The target is a Nudix hydrolase domain-containing protein from Candidatus Peregrinibacteria.

Target sequence: MKELYSGHGWHVTLEEAPLPNGKTKTIARVRRCDTAHVIAITERGNVLLLREYRPFFGGYIWMLPTGRVNKEPDPKTAALRELQEETGYRAEEITFLCSGNHSEGFPTMNHIFVAGKLTHDPLPQDETELIEVHECSVAEAIDKVCSESHVHMPSAYGLLRYARENGL

Starting nanobody, numbered sequentially along the chain: DVQLQESGGGLVQAGGSLRLSCAASGSTKPLYIMGWWRQAPGKEREFVARINILGNAELADSVKGRFTISIDSAENTLALQMNRLKPEDTAVYYCFAWRPNSYWGQGTQVTVSS

Here is the predicted structure of the unmutated complex.
């Protein structure tokens, strides 16, 4: 197995994949850590949605509170920390909704949670993160996320999955 | 629920190798994440290596190039190959698994003598 690039939290590797016909195929993988995403539900039944500036796109996009699963052993702990850091809310309830992956060549898992019983308890913010917190209905959140020219797919999938499972 | 059984710890000379194993039992559903953390005397538990069910592995900087993590998802068995061991690697090594609850093993002692 060959590493082609390593830097800035990214790793690009080549590997030989066996095929059912007995031959092999060289495939590339783009590797980075798993992520955690939070559907934070208020007492009104609304969701906390971020409007965040993303230099990669030169603009703001709509997305769920999101963080990397780095120092914590599990994605739930990372989800709670990131929710509090990005929205200023601490959650007393959190349940696992689902996990998914980005694409074939990108073995990062996206772990999606639903959080409730929110208490405003802000943490210090990173000055380089430009984030606005909005409270909107689940339907509005879906419209906002899915109507962007850049759709944040873990947020879109999570919200749609949540809406379907709750008859919304 | 998931039960984790570690094995393979022990005493080894500096520069030597050990292979830790962790067998997962008690559930037929896949584990999304498995990994190894370690705790040296007087220190906080620290990350060593983690692998997700899609085979994406991450290692702590202090062990990159020396340790390799692997998982047999069909057997729910996690392995940590530790090469070129240093006295600083002496610690209790804990197996960890997540789906969506966290599960920890009881730990296995690794001692690296100079």
């Amino acid at each position: 197995m060959k590493e082609l690039y390593s830097g800035h939290g990214w790793h690009v590797t080549l590997e030989e994949a066996p095929l059912p016909n007995g031959k092999t195929k060289t495939i590339a993988r783009v590797r980075r850590c798993d992520t955690a995403h939070v559907i934070a539900i208020t007492e009104r039944g609304n969701v906390l949605l971020l409007r965040e500036y993303r230099p990669f796109f030169g603009g703001y996009i709509w997305m769920l509170p999101t963080g990397r699963v780095n120092k914590e052993p599990d994605p739930k702990t990372a989800a709670l920390r990131e929710l509090q850091e990005e929205t200023g809310y601490r959650a007393e309830e959190i349940t696992f909704l689902c996990s998914g992956n980005h694409s074939e060549g990108f073995p990062t898992m996206n772990h999606i949670f639903v959080a409730g019983k929110l208490t405003h308890d802000p943490l210090p913010q990173d000055e380089t993160e430009l984030i606005e917190v909005h409270e909107c209905s689940v339907a509005e959140a879906i419209d906002k996320v899915c109507s962007e020219s850049h759709v944040h797919m873990p947020s879109a999938y999570g919200l749609l999955r949540y809406a379907r499972e709750n008859g919304l | 629920d998931v039960q984790l059984q570690e094995s393979g710890g022990g005493l080894v000379q500096a520069g030597g190798s050990l292979r830790l194993s962790c067998a997962a039992s008690g559930s037929t559903k896949p584990l999304y994440i498995m990994g190894w953390w370690r705790q040296a005397p007087g220190k906080e538990r620290e990350f060593v290596a983690r692998i997700n069910i899609l085979g994406n592995a991450e290692l702590a900087d202090s062990v990159k190039g020396r340790f390799t993590i692997s998982i047999d998802s069909a057997e729910n068995t996690l392995a940590l190959q530790m090469n070129r061991l240093k006295p600083e690697d002496t610690a209790v090594y804990y197996c960890f698994a997540w789906r969506p609850n966290s599960y920890w093993g009881q730990g296995t002692q690794v001692t690296v003598s100079s």

All structures and binding effects here are computed predictions, not experimental measurements.

## Positions 54 and 56

Is Leu54→Met/Asn56→Arg a predicted improvement or a regression over the starting nanobody? A large regression. In the binder's CDR2, Leu54 lies against the target's Asn101, Pro107 and Met109, while Asn56 touches Pro107 and hydrogen-bonds to the backbone of Arg32. The variant has no reliable placement, so neither mutation can be singled out.

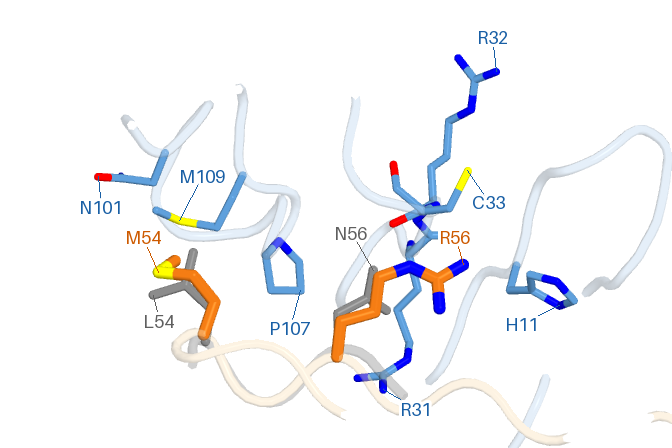
Leu54→Met/Asn56→Arg near the target's Arg32, Pro107 and Met109, with old side chains gray, new ones orange and target residues blue. Only one of the repeated predictions is pictured each time, with dashes for its possible hydrogen bonds; some don't hold up in repeat predictions, and the text doesn't count them.

## Positions 33 and 50

How does Ile33→Arg/Arg50→Pro stack up against the running best on predicted binding? Ahead of it, so both mutations carry forward. In CDR1, Ile33 only packs against the target's Pro75. Arginine keeps that contact and adds a salt bridge to Asp34 and hydrogen bonds to the backbone of Glu72 and Pro73. Proline in CDR2 gives up Arg50's bonds to the target backbone at Val69, Asn70 and Glu72, a loss the new charge pairing probably outweighs.

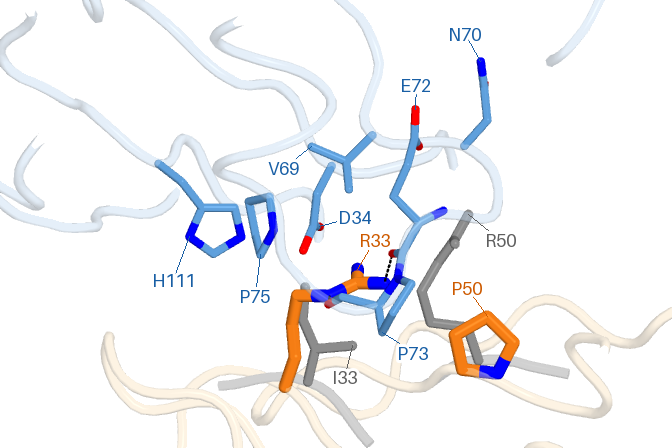
Ile33→Arg/Arg50→Pro with the target's Asp34, Glu72, Pro73 and Pro75.

## Positions 33 and 98

Is Arg33→Met/Trp98→Phe predicted to improve on the running best? No, it is a long step backward, with no trustworthy bound structure. Methionine cannot form Arg33's salt bridge. In CDR3, Trp98 nestles against the target's Asp74, Pro75, Phe96, His111 and Phe113 and hydrogen-bonds to Asp74. Phenylalanine is smaller and lacks the ring NH, so either loss could matter.

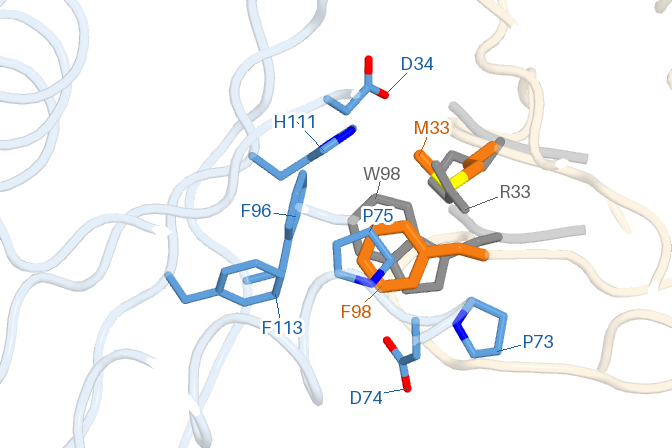
Arg33→Met/Trp98→Phe with the target's Asp34, Asp74, Phe96 and Phe113.

## Positions 55 and 56

Which is expected to bind more tightly, Gly55→Ile/Asn56→Pro or the running best? The running best, by far. The binder's Gly55 backbone and Asn56 both hydrogen-bond to the target's Arg31, and Asn56 also bonds to the Arg32 backbone. The variant cannot be positioned with confidence; a branched residue followed by rigid proline may distort this CDR2 turn.

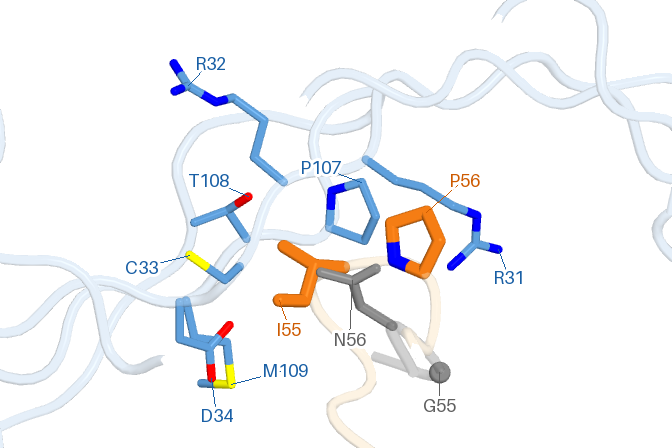
Gly55→Ile/Asn56→Pro laid onto the earlier design's pose, near the target's Arg31, Arg32 and Pro107.

## Positions 54 and 102

Is Leu54→Val/Ser102→Glu an improvement or a regression in modelled binding? A regression. The shorter valine still touches the target's Pro107 and Met109 but no longer reaches Asn101. In CDR3, Ser102's hydrogen bond to the target's Asp74 gives way to two negative charges side by side. Both changes plausibly hurt, despite a new contact between the binder's Arg33 and the target's His111.

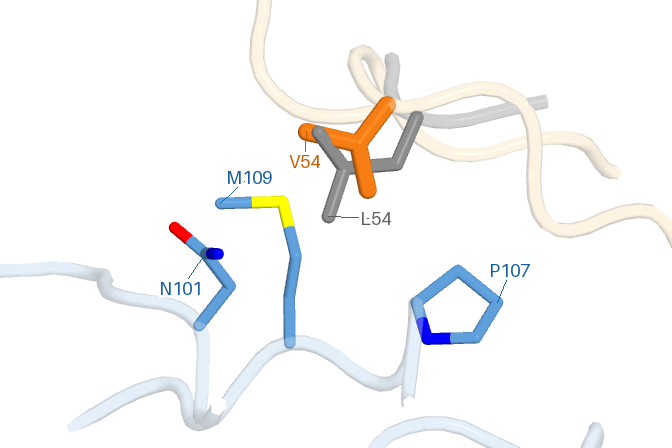
Leu54→Val with the target's Asn101, Pro107 and Met109.

## Positions 55 and 56 again

Where does Gly55→Gln/Asn56→Asp stand against the running best on predicted binding? Behind it. Gln55 makes no lasting contact, losing glycine's backbone bond to the target's Arg31. Asp56 still touches the target's Pro107, but drops asparagine's bonds to Arg31 and Arg32 and brings a negative charge near Asp34, which probably repels it.

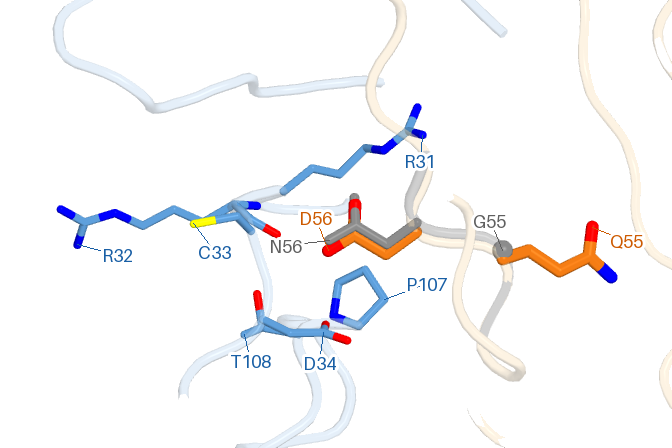
Gly55→Gln/Asn56→Asp with the target's Arg31, Arg32, Asp34 and Pro107.

## Positions 55 and 58

Does the prediction favor Gly55→Asp/Glu58→Thr over the running best? No, this candidate falls far short. In CDR2, Gly55 bonds to the target's Arg31, while Glu58 only grazes Asn70. Aspartate might seem a natural partner for that arginine, but no dependable pose emerges, and the contacts do not explain why.

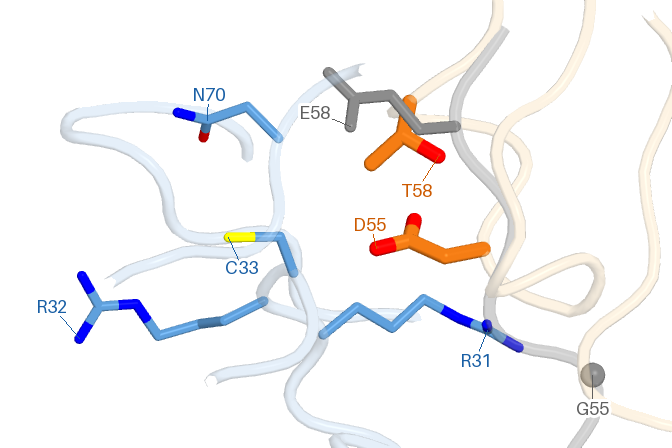
Gly55→Asp/Glu58→Thr laid onto the earlier design's pose, near the target's Arg31 and Asn70.

## Positions 33 and 98 again

Compare Arg33→Leu/Trp98→Phe with the running best: which is the tighter predicted binder? The running best, by a wide margin, and the variant's placement is uncertain. Like methionine, leucine cannot pair with the target's Asp34, and phenylalanine again cannot hydrogen-bond to Asp74. Because both positions change together, their effects remain entangled.

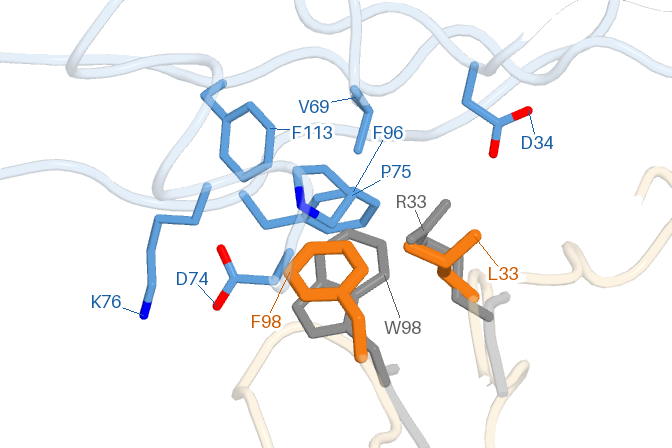
Arg33→Leu/Trp98→Phe with the target's Asp34, Asp74, Pro75 and Phe113.

## Positions 54 and 102 again

In computed binding, is Leu54→Gly/Ser102→His a gain or a loss? A heavy loss, with no convincing complex. Glycine removes the side chain that covers the target's Pro107 and Met109, while histidine puts a bulky ring where a small hydroxyl meets Asp74. Lost packing, crowding or both may be responsible.

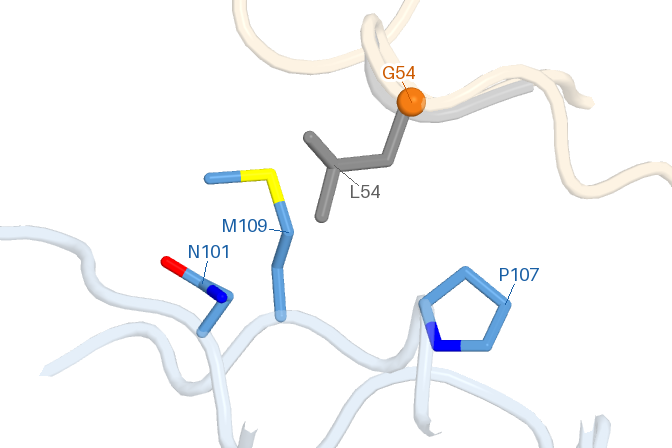
Leu54→Gly laid onto the earlier design's pose, near the target's Asn101, Pro107 and Met109.

## Positions 96 and 98

How does Phe96→Val/Trp98→Phe measure up in predicted binding? Far behind the running best. The binder's Phe96 rests on the target's Pro73 and Asp74, beside the patch Trp98 covers. Shrinking both CDR3 residues leaves no credible pose. Every candidate containing Phe98 has fared this way, suggesting that tryptophan matters, though it never changes alone.

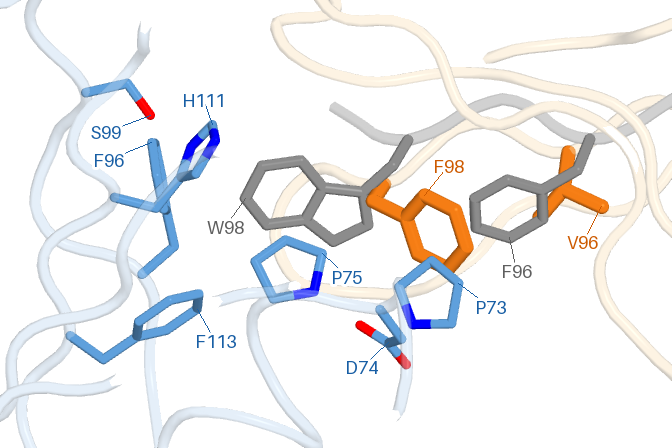
Phe96→Val/Trp98→Phe with the target's Pro73, Asp74, His111 and Phe113.

## Positions 50 and 101

Would you expect Pro50→Leu/Asn101→Asp to improve on the running best? Yes, it is a predicted improvement, and both mutations are kept. Neither binder position, in CDR2 and CDR3 respectively, holds a steady target contact before or after, so contacts do not explain the gain. Replacing proline might help the nanobody's own strand, but that is conjecture.

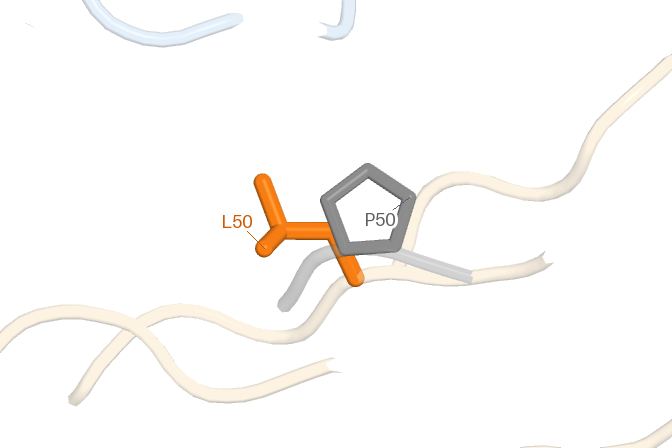
Pro50→Leu, with no target residue close enough to be drawn.

## Positions 33 and 100

Between Arg33→His/Pro100→Ile and the running best, which is modelled to bind more tightly? The running best, by a long way. Histidine keeps contact with the target's Pro73 and Pro75 but loses the Asp34 salt bridge and the Glu72 backbone bond. In CDR3, Ile100 touches the target's Phe96 as proline does and adds a backbone bond to Lys76. The binder's Tyr32 and Trp37 also gain contacts, so losing arginine's interactions is the likelier cause.

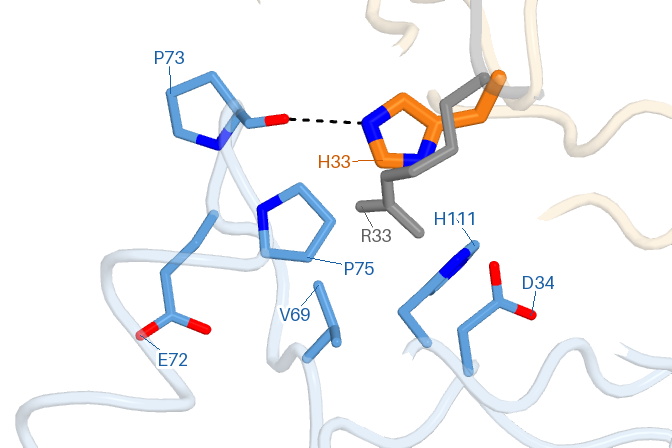
Arg33→His with the target's Asp34, Glu72, Pro73 and Pro75.

## Positions 96 and 100

Is Phe96→Leu/Pro100→Tyr a predicted improvement or a regression? Neither; it performs on par and is not adopted. Leucine preserves the packing on the target's Pro73, and tyrosine touches the target's Phe96 while gaining a backbone bond to Lys76. Possibly offsetting that, the binder's Asp101 comes near the like-charged target Asp74, and Arg33 loses its bond to the Pro73 backbone.

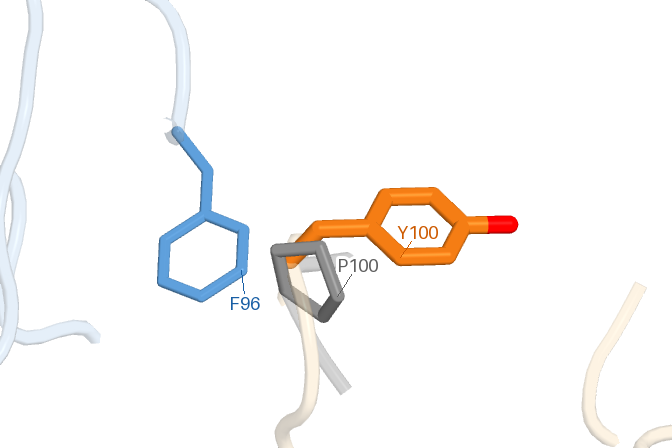
Pro100→Tyr with the target's Phe96.

## Positions 55 and 100

How does Gly55→Asn/Pro100→Ala stack up against the running best? Ahead in predicted binding, so both mutations carry forward. Gly55 has no stable target contact in the running best, whereas Asn55 restores the backbone bond to the target's Arg31. Asparagine readily adopts turn conformations typical of glycine, which may suit this loop. Alanine still touches the target's Phe96, and the binder's Arg33 gains contact with His111. Either mutation could account for the gain.

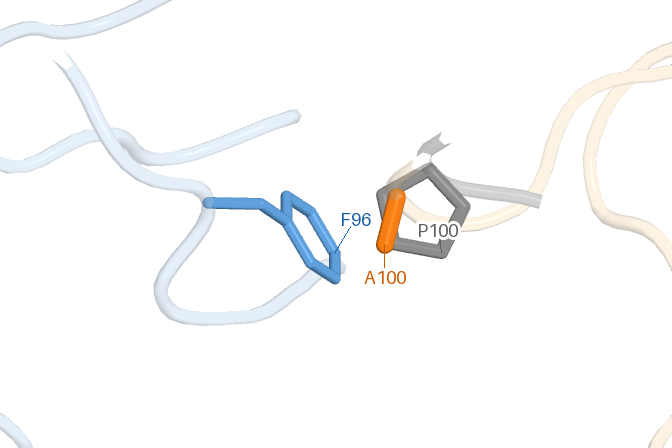
Pro100→Ala with the target's Phe96.

## Positions 54 and 56 again

Is Leu54→Gly/Asn56→Ser predicted to be an improvement on the running best? No, a step backward. Gly54 gains a backbone bond to the target's Arg29 but abandons leucine's packing on Asn101, Pro107 and Met109. Ser56 keeps the Arg32 backbone bond and still touches Pro107, but loses the hydrogen bond to it. The new bond apparently cannot repay these losses.

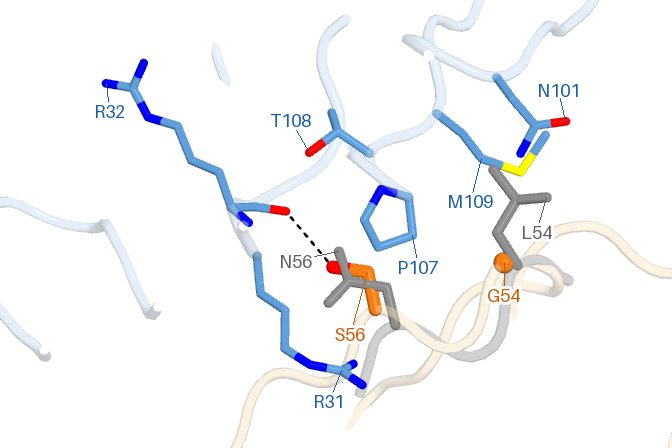
Leu54→Gly/Asn56→Ser with the target's Arg32, Asn101, Pro107 and Met109.

## What this target wants

The best design overall carries Ile33→Arg/Arg50→Leu/Gly55→Asn/Pro100→Ala/Asn101→Asp. It is predicted to bind far better than the start, with moderate confidence in its interface.

Final sequence: DVQLQESGGGLVQAGGSLRLSCAASGSTKPLYRMGWWRQAPGKEREFVALINILNNAELADSVKGRFTISIDSAENTLALQMNRLKPEDTAVYYCFAWRADSYWGQGTQVTVSS

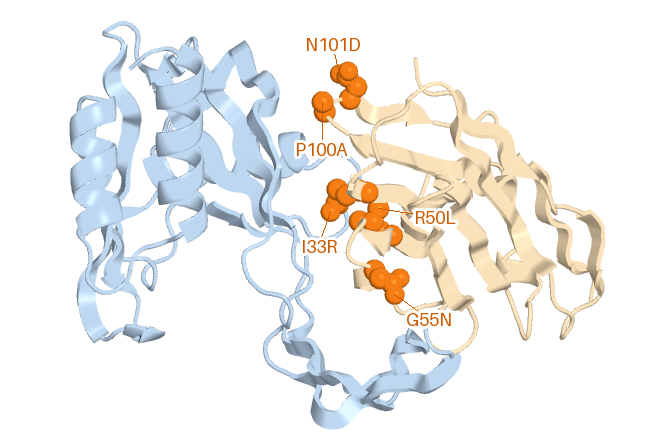
The final complex, with the target pale blue, the binder pale orange and side chains that differ from the start as orange spheres.

Since mutations always come in pairs, preferences at single positions are inferences. The predictions favor arginine at binder position 33, pairing with the target's Asp34 and bonding to the backbone of Glu72 and Pro73. They also favor tryptophan at 98, spanning the target's Pro75, Phe96, His111 and Phe113 while bonding to Asp74.

In CDR2, they favor leucine at 54 over the target's Pro107 and Met109, with neutral asparagines at 55 and 56 bonding to Arg31 and the nearby target backbone. A small serine at 102 suits the target's Asp74. The binder's Tyr32, Trp37, Asn52, Ile53 and Trp104 also support the interface but are untested. Binder positions 96 and 100 seem more tolerant, and 50 need not touch the target.

The predictions disfavor shrinking Leu54 or Trp98, replacing Arg33, putting proline at 56, and placing acidic residues at 56 or 102, where they face the target's Asp34 and Asp74.